# Side Chains at an Antibody Interface with a BrnT Family Toxin

The binder, an antibody Fv, covered a surface of helices and strands on a BrnT family toxin from Cyanophyceae. Lysines and arginines were plentiful there, interspersed with serines, acidic residues and nonpolar side chains. All structures and binding effects described here, however plausible, were computed rather than measured.

Target sequence: MYVYTNNVDVVWDPEKARLNLKKHGVRFSDAETVLFDPNALTREDMDSEGEQRFVTVGMDAGDHILVVVYTYRGEYIRLISARSATKREISSRRLSKRRTGSTGML

Starting design: VH: EVQLVESGGGLVQPGGSLRLSCAASGFTFDEYNMNWVRQAPGKGLEWVSWIDSAGLVTYYADSVKGRFTISRDNAKNSLSLQMNSLRDEDTAVYYCAREKDPKVDLGLAVWGQGTTVTVSS VL: DIQMTQSPSSVSASVGDRVTITCRASQGIDDDLAWYQQKPGKAPKFLIYAATTLESGVPSRFSGSGSGTDFTLTISSLQPEDFATYYCLQYHVDVPTFGGGTKVEIK

Folding the sequences together gives this model.
Amino acid sequence: MYVYTNNVDVVWDPEKARLNLKKHGVRFSDAETVLFDPNALTREDMDSEGEQRFVTVGMDAGDHILVVVYTYRGEYIRLISARSATKREISSRRLSKRRTGSTGML
Amino acid sequence: EVQLVESGGGLVQPGGSLRLSCAASGFTFDEYNMNWVRQAPGKGLEWVSWIDSAGLVTYYADSVKGRFTISRDNAKNSLSLQMNSLRDEDTAVYYCAREKDPKVDLGLAVWGQGTTVTVSS
Amino acid sequence: DIQMTQSPSSVSASVGDRVTITCRASQGIDDDLAWYQQKPGKAPKFLIYAATTLESGVPSRFSGSGSGTDFTLTISSLQPEDFATYYCLQYHVDVPTFGGGTKVEIK
Repeated sequence: MYVYTNNVDVVWDPEKARLNLKKHGVRFSDAETVLFDPNALTREDMDSEGEQRFVTVGMDAGDHILVVVYTYRGEYIRLISARSATKREISSRRLSKRRTGSTGML
Repeated sequence: EVQLVESGGGLVQPGGSLRLSCAASGFTFDEYNMNWVRQAPGKGLEWVSWIDSAGLVTYYADSVKGRFTISRDNAKNSLSLQMNSLRDEDTAVYYCAREKDPKVDLGLAVWGQGTTVTVSS
Repeated sequence: DIQMTQSPSSVSASVGDRVTITCRASQGIDDDLAWYQQKPGKAPKFLIYAATTLESGVPSRFSGSGSGTDFTLTISSLQPEDFATYYCLQYHVDVPTFGGGTKVEIK
């Protein structure tokens, strides 16, 4: 079951959101606000099964810097995981595909 | 007793593949980020790869990006490094390493004994 | 990437000597520096983190100092078991990077 938001078509599994809060102390409702950060940095990845996923580092509405992992399901975004960014990730050239195209470390 | 034990090293030809494993014990594995570090014969230490505690976010040194894949199985307390398209410069002792703290980056505190990879014709 | 320049590359010293090893970062890294000891055929041993904090069980003759770009590991009175290669590691930003190492040899 997915939680549907009224700002962007962002959904998530409520059980995964509860487990994420327990493990990482981050609510998916706060994590989705990272997608509105115009300064967020995003990398496209593949998971172990070849499914495309995205990693975004940015600021939530509460001024916390988070790492948000998500995928697209048709026209909506499905959140997978969210946590506080590490010190290296906060200052991170390693998460940006917008660094000079030869040097990104994501 | 906190321990990391690497395995899977061996002799392989250039262009070949090898999978390294690291068995973790004595701590809550799924709370810690994990690293691979290597050391070529007679050379210094070189960081290779990092994976977050959930196994979802990874980083690689430029020298191995696209050829190596770090992964973890938190149910089995294991870390892996799949190495493809091996080159003679990949010859090294490979260490798995755990960060000191699960939340604050304070460096690499726990190391395994290492496993040796030799890439040779 | 942050380059770590470690010096000297080697030092010969006698038991009881004060030994000083330096690392210089190519940019400011605050105190995000660790020191390691490595003996031949063994894994690195974690000595110091946060530039100055000794890991539990590390003898008090080891000390770290510095912040920003210039860092020093000091062994106040060299013991026979301190014969090893020493590495610094920055864990501040970008990829973690090691210094080139300093081999401490007994004269």

The prefixes H: and L: mark the antibody's heavy and light chains, and target residues have no prefix. Numbering is sequential along each chain and follows no antibody convention.

In the starting model, CDR-H2 lay against the target's strands, CDR-H3 paired with Arg88, and the light chain met Lys87, Arg88 and Ser91.

## 1. L:His92

With phenylalanine in place of L:His92, in CDR-L3, predicted binding was stronger. Histidine had only grazed Lys87 and Arg88, whereas phenylalanine rested against Ser91 and hydrogen bonded to it through its backbone. The binder also shifted, letting H:Asp105 bond to the backbone of Lys87 and Arg88. The gain may therefore have reflected both local packing and better overall seating. The replacement was carried forward.

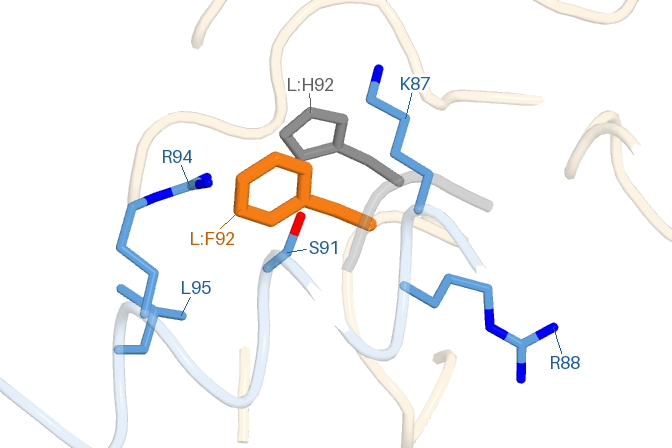
Phenylalanine (orange) in place of L:His92 (gray), with target residues including Lys87, Arg88 and Ser91 in blue. Each close-up shows one of several predicted models, with close polar atoms joined by dashes; the text counts only contacts that most of the models share.

## 2. H:Leu56

Threonine in place of H:Leu56, in CDR-H2, made predicted affinity much lower than that of the best design so far. Leucine had packed against Val69 on a target strand. The variant could not be placed reliably, so its contacts were unknown, but a shorter, partly polar side chain probably suited this nonpolar spot poorly. Leucine stayed.

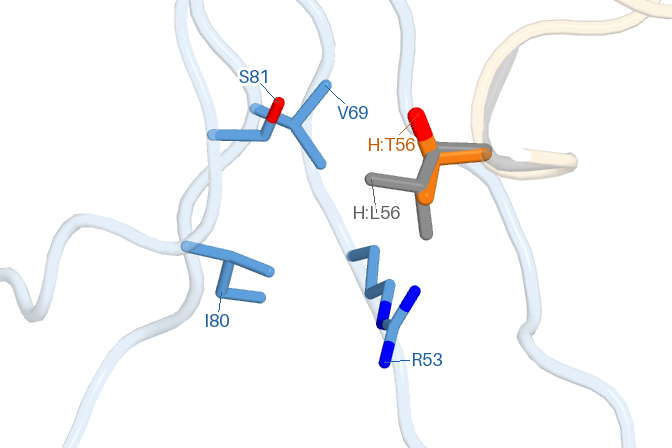
Threonine in place of H:Leu56, overlaid on the earlier pose near Val69 and Ile80.

## 3. H:Tyr59

Lysine in place of H:Tyr59, also in CDR-H2, was strongly disfavored by the calculation. Tyrosine had lain against Glu89 and hydrogen bonded to it, and the variant gave no dependable binding arrangement. Although lysine can pair with glutamate, it lacks a broad ring for packing, and here it would have brought positive charge near Arg43. Either feature may have mattered, and tyrosine was kept.

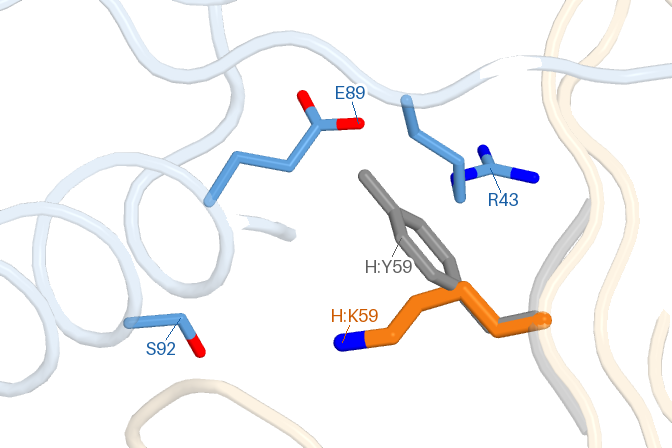
Lysine in place of H:Tyr59, overlaid on the earlier pose beside Arg43, Glu89 and Ser92.

## 4. H:Trp50 and L:Gln27

The modelled interface improved with glutamate in place of H:Trp50 and phenylalanine in place of L:Gln27. In CDR-H2, tryptophan had made only glancing contact, while glutamate formed a salt bridge with Arg88. In CDR-L1, glutamine had scarcely reached Leu95, while phenylalanine packed against Leu95 and Arg98.

Elsewhere, H:Thr58 gained a hydrogen bond to Asp45 and H:Asp30 lost its backbone bond to Lys23. An acid beside arginine and a ring beside leucine both made chemical sense, but their contributions could not be separated. Both were carried forward.

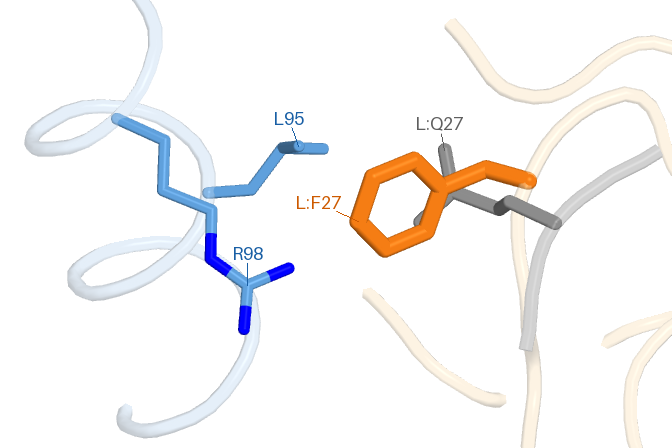
Phenylalanine in place of L:Gln27, with Leu95 and Arg98.

## 5. H:Gly55

Histidine in place of H:Gly55, in CDR-H2, was expected to hurt binding greatly. Glycine had made no persistent contact. Histidine hydrogen bonded to His24 and pressed against His24 and Arg83, but the binder moved on the target. The added contacts may have come at the cost of crowding, or of a loop shape that glycine adopts more easily. Glycine was retained.

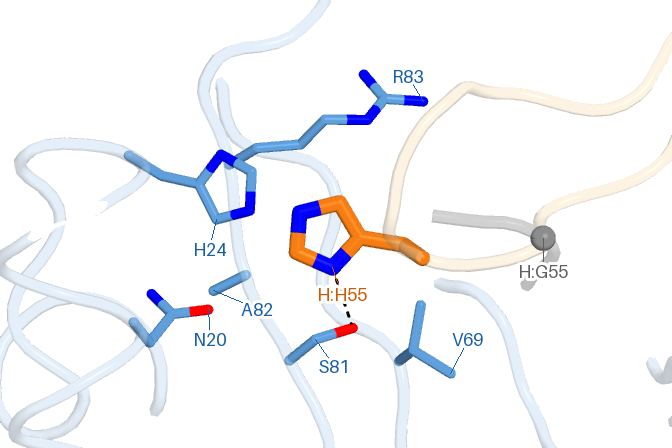
Histidine in place of H:Gly55 near His24 and Arg83, with the old binder overlaid on the new pose.

## 6. H:Leu56 and H:Asp105

Isoleucine in place of H:Leu56, together with tyrosine in place of H:Asp105, left predicted binding far weaker. Leucine had contacted Val69, and the CDR-H3 aspartate had held Arg88 by a salt bridge, packing and a hydrogen bond to its backbone. No trustworthy pose emerged for the variant. Loss of the charge was a plausible cause, although isoleucine's different branching could also have contributed. Neither replacement was kept.

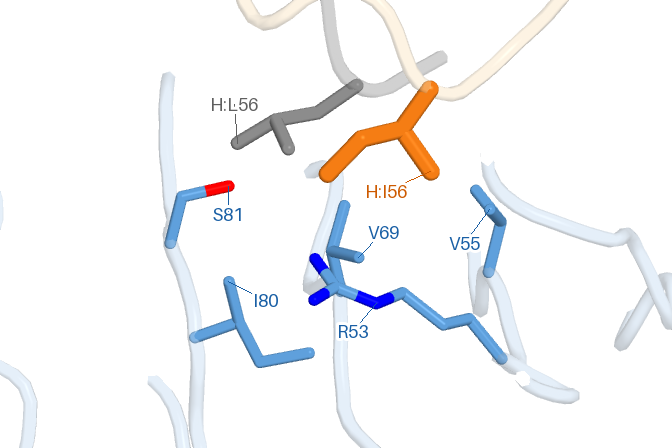
Isoleucine in place of H:Leu56, with Val55, Val69 and Ile80.

## 7. H:Ala54

With aspartate in place of H:Ala54, in CDR-H2, predicted affinity was higher. Alanine had merely brushed Lys23. Aspartate formed a salt bridge with that lysine, and both hydrogen bonded to His24 and packed against it. A short acid apparently suited this helical patch, offering polar partnerships that a methyl group could not.

The backbone bond from H:Asp30 to Lys23 also returned and L:Asp94 gained one to Arg88, while H:Thr58 lost its bond to Asp45. This variant became the best design so far.

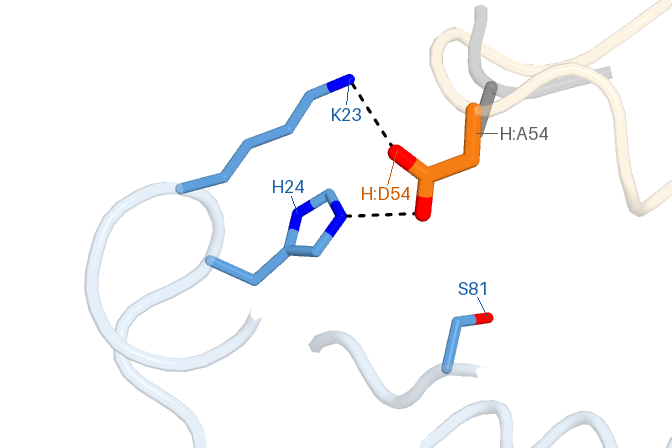
Aspartate in place of H:Ala54, with Lys23, His24 and Ser81.

## 8. H:Asp105 and L:Asp32

Leucine in place of H:Asp105 and proline in place of L:Asp32 were heavily disfavored by the calculation. The aspartates had formed salt bridges with Arg88 and Lys87, respectively, and the variant's position on the target was uncertain. Removing partners for these neighboring positive charges was probably costly, and proline may also have distorted CDR-L1. The effects could not be disentangled, and both aspartates stayed.

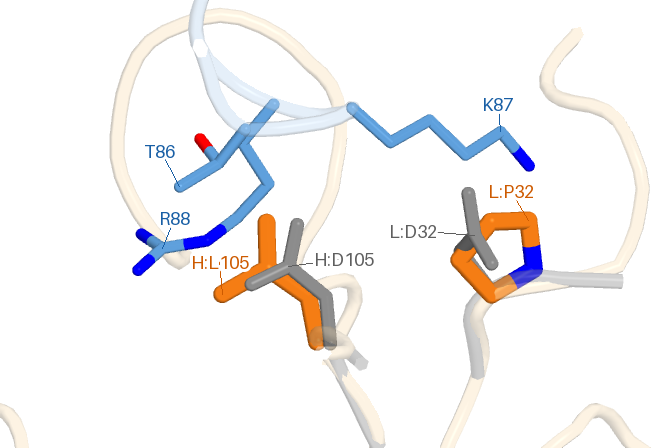
Leucine in place of H:Asp105 and proline in place of L:Asp32, overlaid on the earlier pose near Lys87 and Arg88.

## 9. H:Tyr59

With valine in place of H:Tyr59, the modelled interface deteriorated sharply. Tyrosine's packing and hydrogen bond with Glu89 disappeared, and valine found no lasting contact. The pose shifted, L:Asp30 lost a salt bridge with Lys87, and L:Asp94 lost hydrogen bonds to Arg88 and Glu89. Valine seemed too short to fill the ring's space, with consequences reaching the other chain. It was not kept.

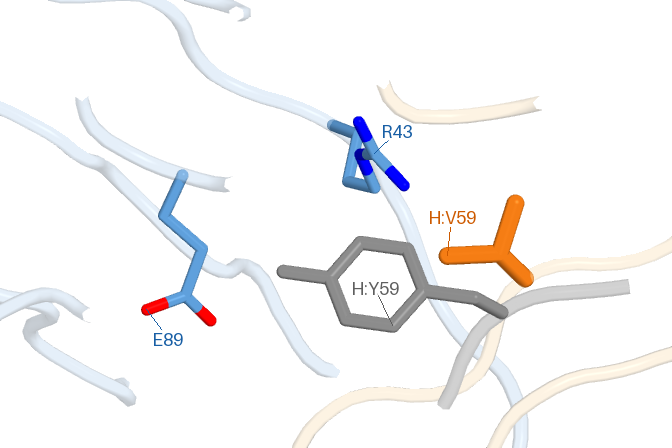
Valine in place of H:Tyr59, with Arg43 and Glu89.

## 10. L:Tyr91 and L:Val93

Asparagine in place of L:Tyr91 and aspartate in place of L:Val93, both in CDR-L3, left predicted affinity about the same. Asparagine, like tyrosine, hardly met Arg88. Aspartate exchanged valine's packing against Ser91 and Ser92 for contact with Leu95 and a backbone hydrogen bond to Arg88. Meanwhile, L:Asp94 lost its bonds to Arg88 and Glu89, so gains and losses may have cancelled. The best design so far was unchanged.

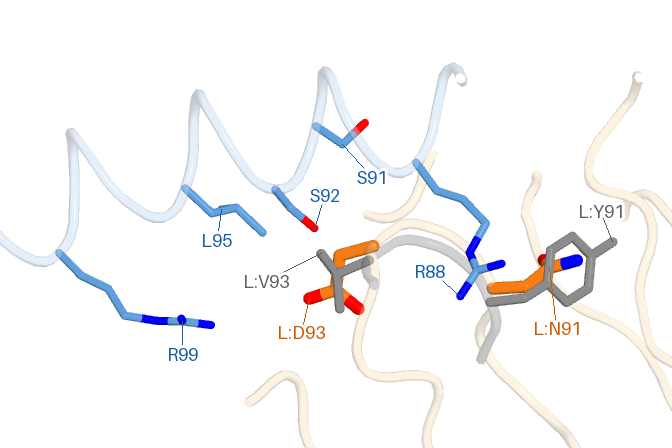
Aspartate in place of L:Val93 and asparagine in place of L:Tyr91, with Arg88, Ser91, Ser92 and Leu95.

## 11. H:Tyr59 and L:Val93

With glutamine in place of both H:Tyr59 and L:Val93, predicted binding was weaker. The heavy-chain glutamine only skimmed Arg43 and reproduced none of tyrosine's contact with Glu89. The light-chain glutamine still touched Ser91 but no longer Ser92, and L:Asp94 also lost contact with Glu89. Poorer coverage of that glutamate was a reasonable explanation, though neither replacement was tested alone. Both were dropped.

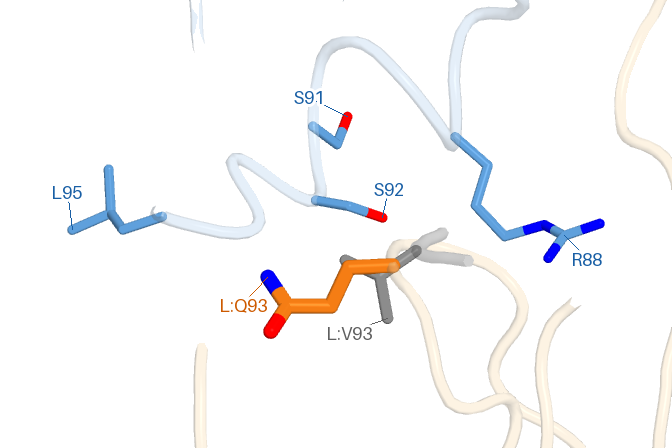
Glutamine in place of L:Val93, with Arg88, Ser91, Ser92 and Leu95.

## 12. H:Asp54 and H:Thr58

Alanine in place of H:Asp54, combined with glutamine in place of H:Thr58, gave much lower predicted affinity. Alanine gave up the interactions with Lys23 and His24, while glutamine preserved threonine's backbone hydrogen bond to Arg43. Trial 7 suggested that losing the aspartate accounted for part of the decline, but the contacts did not reveal whether glutamine added a penalty. Neither CDR-H2 replacement was adopted.

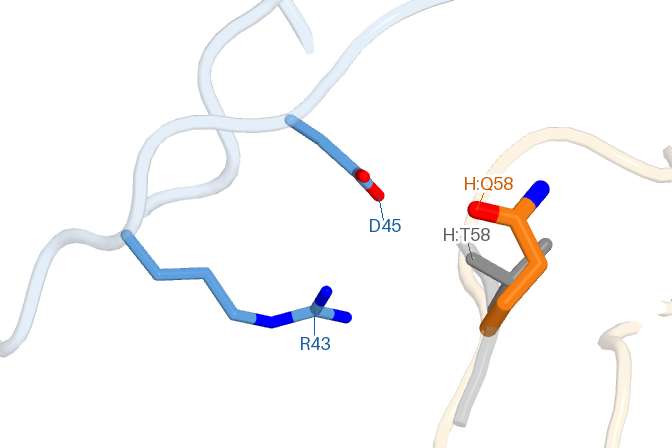
Glutamine in place of H:Thr58, with Arg43 and Asp45.

## 13. L:Asp94 and L:Pro96

Glutamate in place of L:Asp94 and tryptophan in place of L:Pro96 were together expected neither to help nor to hurt appreciably. Glutamate retained packing against Glu89 and Ser92 and the backbone bond to Ser92. It lost aspartate's other hydrogen bonds, but also its close approach to Glu89's negative charge. Tryptophan leaned on Arg88, which proline had barely reached. These CDR-L3 changes perhaps offset each other, and they were not carried forward.

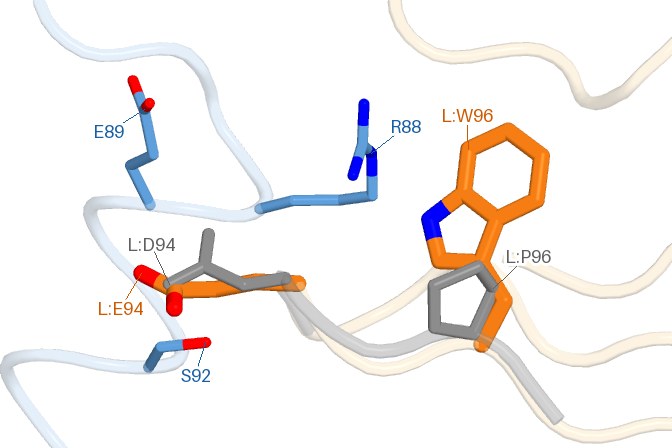
Glutamate in place of L:Asp94 and tryptophan in place of L:Pro96, with Arg88, Glu89 and Ser92.

## 14. L:Tyr91 and L:Asp94

Lysine in place of both L:Tyr91 and L:Asp94 made predicted binding much weaker. Tyrosine had been a marginal neighbor of Arg88, and aspartate had hydrogen bonded with Arg88, Glu89 and Ser92. Of those bonds, only the backbone link to Ser92 survived. Both lysines now lay against Arg88 with their positive charges close to its own, so repulsion probably compounded the loss. The pair was discarded.

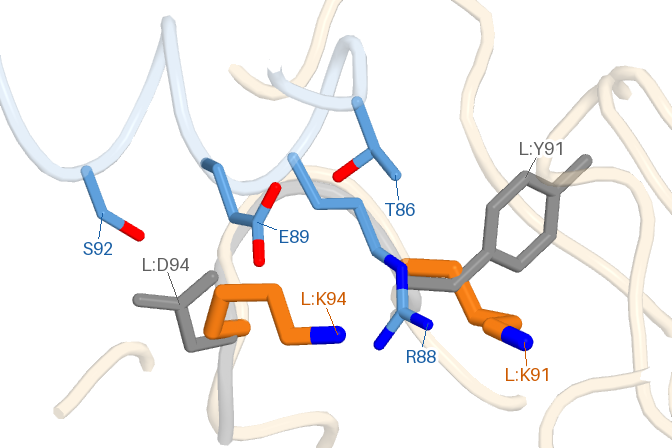
Lysines in place of L:Asp94 and L:Tyr91, with Arg88, Glu89 and Ser92.

## 15. L:Val93

With proline in place of L:Val93, the modelled interface deteriorated greatly. Valine had sat against Ser91 and Ser92, whereas proline made only faint contacts. Its neighbors L:Phe92 and L:Asp94 lost hydrogen bonds to Ser91 and Glu89, respectively, and the salt bridge between L:Asp30 and Lys87 disappeared. Proline restricts the backbone and lacks an amide hydrogen, so it may have reshaped the loop. Valine remained.

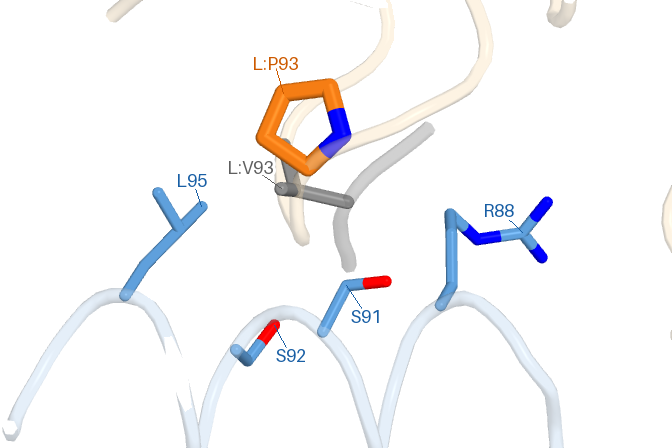
Proline in place of L:Val93, with Arg88, Ser91, Ser92 and Leu95.

## 16. H:Gly55

Valine in place of H:Gly55 was strongly disfavored by the calculation. Glycine had only grazed Arg53, while valine packed against Val69, Ser81 and Arg83. Despite further contacts gained elsewhere, backbone bonds from H:Asp30 to Lys23 and from L:Asp94 to Arg88 were lost. Taken with the histidine result, this suggested that the position needed glycine's small size or backbone freedom. Glycine again stayed.

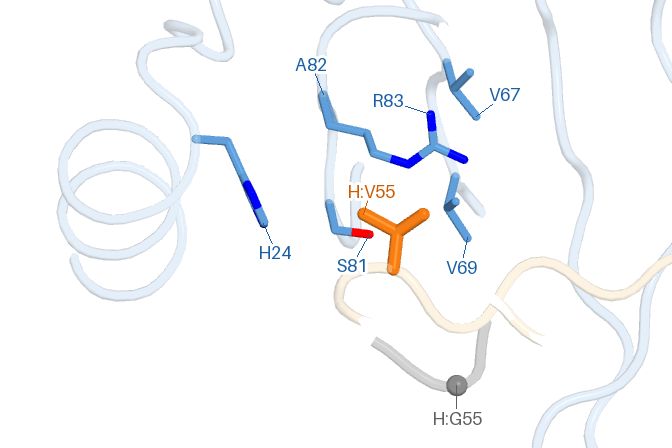
Valine in place of H:Gly55 near Val69, Ser81 and Arg83, with the old binder overlaid on the new pose.

## 17. H:Tyr59

Tryptophan in place of H:Tyr59 left predicted binding essentially unchanged. It preserved the packing against Glu89 without tyrosine's hydrogen bond. Nearby, L:Asp94 lost both its backbone bond to Arg88 and its close approach to Glu89's like charge. Since all the nonaromatic variants at this position had fared worse, a broad ring appeared more important than the hydroxyl. The best design so far kept tyrosine.

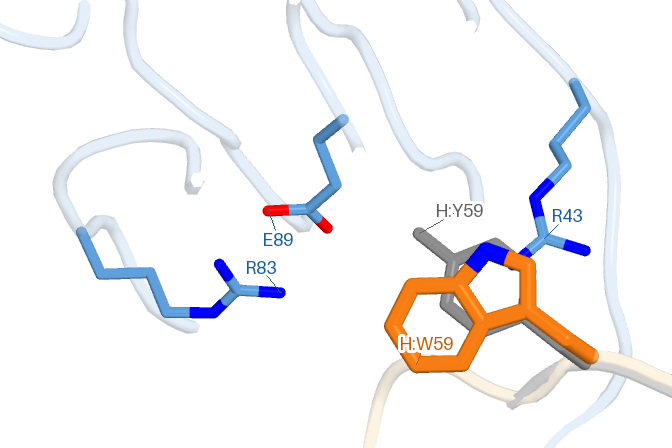
Tryptophan in place of H:Tyr59, with Arg43, Arg83 and Glu89.

## 18. H:Asp30

With serine in place of H:Asp30, in CDR-H1, predicted affinity was lower. Both residues bonded to Lys23 through their backbone, so the local contacts did not explain the difference. Aspartate may have supplied longer-range attraction to the basic surface, and the variant also lost the bond between L:Asp94 and Arg88. Aspartate was retained.

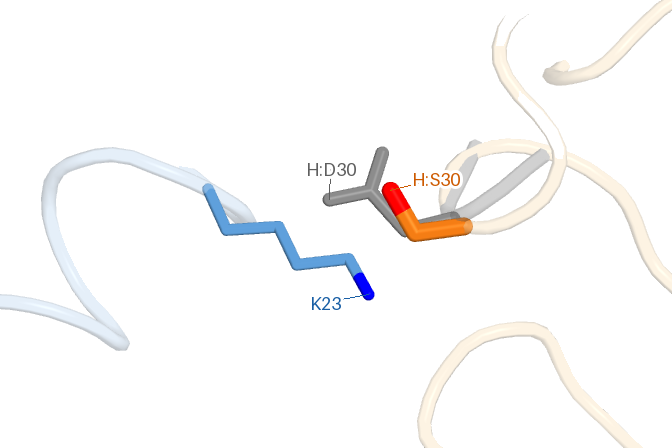
Serine in place of H:Asp30, with Lys23.

## What the target wanted from a binder

The best design overall came from trial 7. It carried phenylalanine in place of both L:His92 and L:Gln27, glutamate in place of H:Trp50, and aspartate in place of H:Ala54. Its interface was modelled with confidence, and its predicted binding was far stronger than that of the starting design.

Final design: VH: EVQLVESGGGLVQPGGSLRLSCAASGFTFDEYNMNWVRQAPGKGLEWVSEIDSDGLVTYYADSVKGRFTISRDNAKNSLSLQMNSLRDEDTAVYYCAREKDPKVDLGLAVWGQGTTVTVSS VL: DIQMTQSPSSVSASVGDRVTITCRASFGIDDDLAWYQQKPGKAPKFLIYAATTLESGVPSRFSGSGSGTDFTLTISSLQPEDFATYYCLQYFVDVPTFGGGTKVEIK

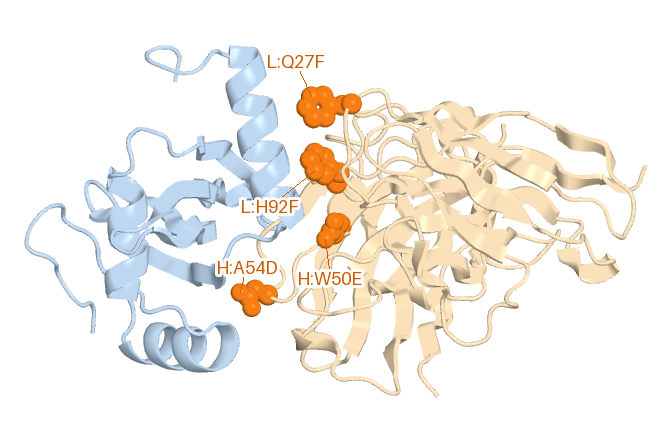
The whole final complex, with the target pale blue, the binder pale orange and side chains that differ from the start as orange spheres.

The predictions favored acidic side chains facing the target's basic residues. H:Glu50, H:Glu99 and H:Asp105 surrounded Arg88, L:Asp30 and L:Asp32 paired with Lys87, H:Asp52 met Arg83, and H:Asp54 engaged Lys23 and His24. Single replacements supported aspartate at H:Asp54 and H:Asp30, while the case for the other acids rested on paired replacements or modelled contacts alone.

Around those charges, the calculation favored leucine at H:Leu56 against Val69 and Ile80, an aromatic ring at H:Tyr59 against Glu89, and phenylalanine at L:Phe92 against Ser91. H:Val57 on Val55 and L:Phe27 on Leu95 added nonpolar packing, although their individual worth was not established.

The predictions argued against putting lysines beside Arg88, stripping acids from the basic patches, substituting a short polar residue for H:Leu56, and introducing proline at L:Val93. They also favored leaving H:Gly55 as glycine, since both larger residues tried there added contacts yet gave much weaker predicted binding.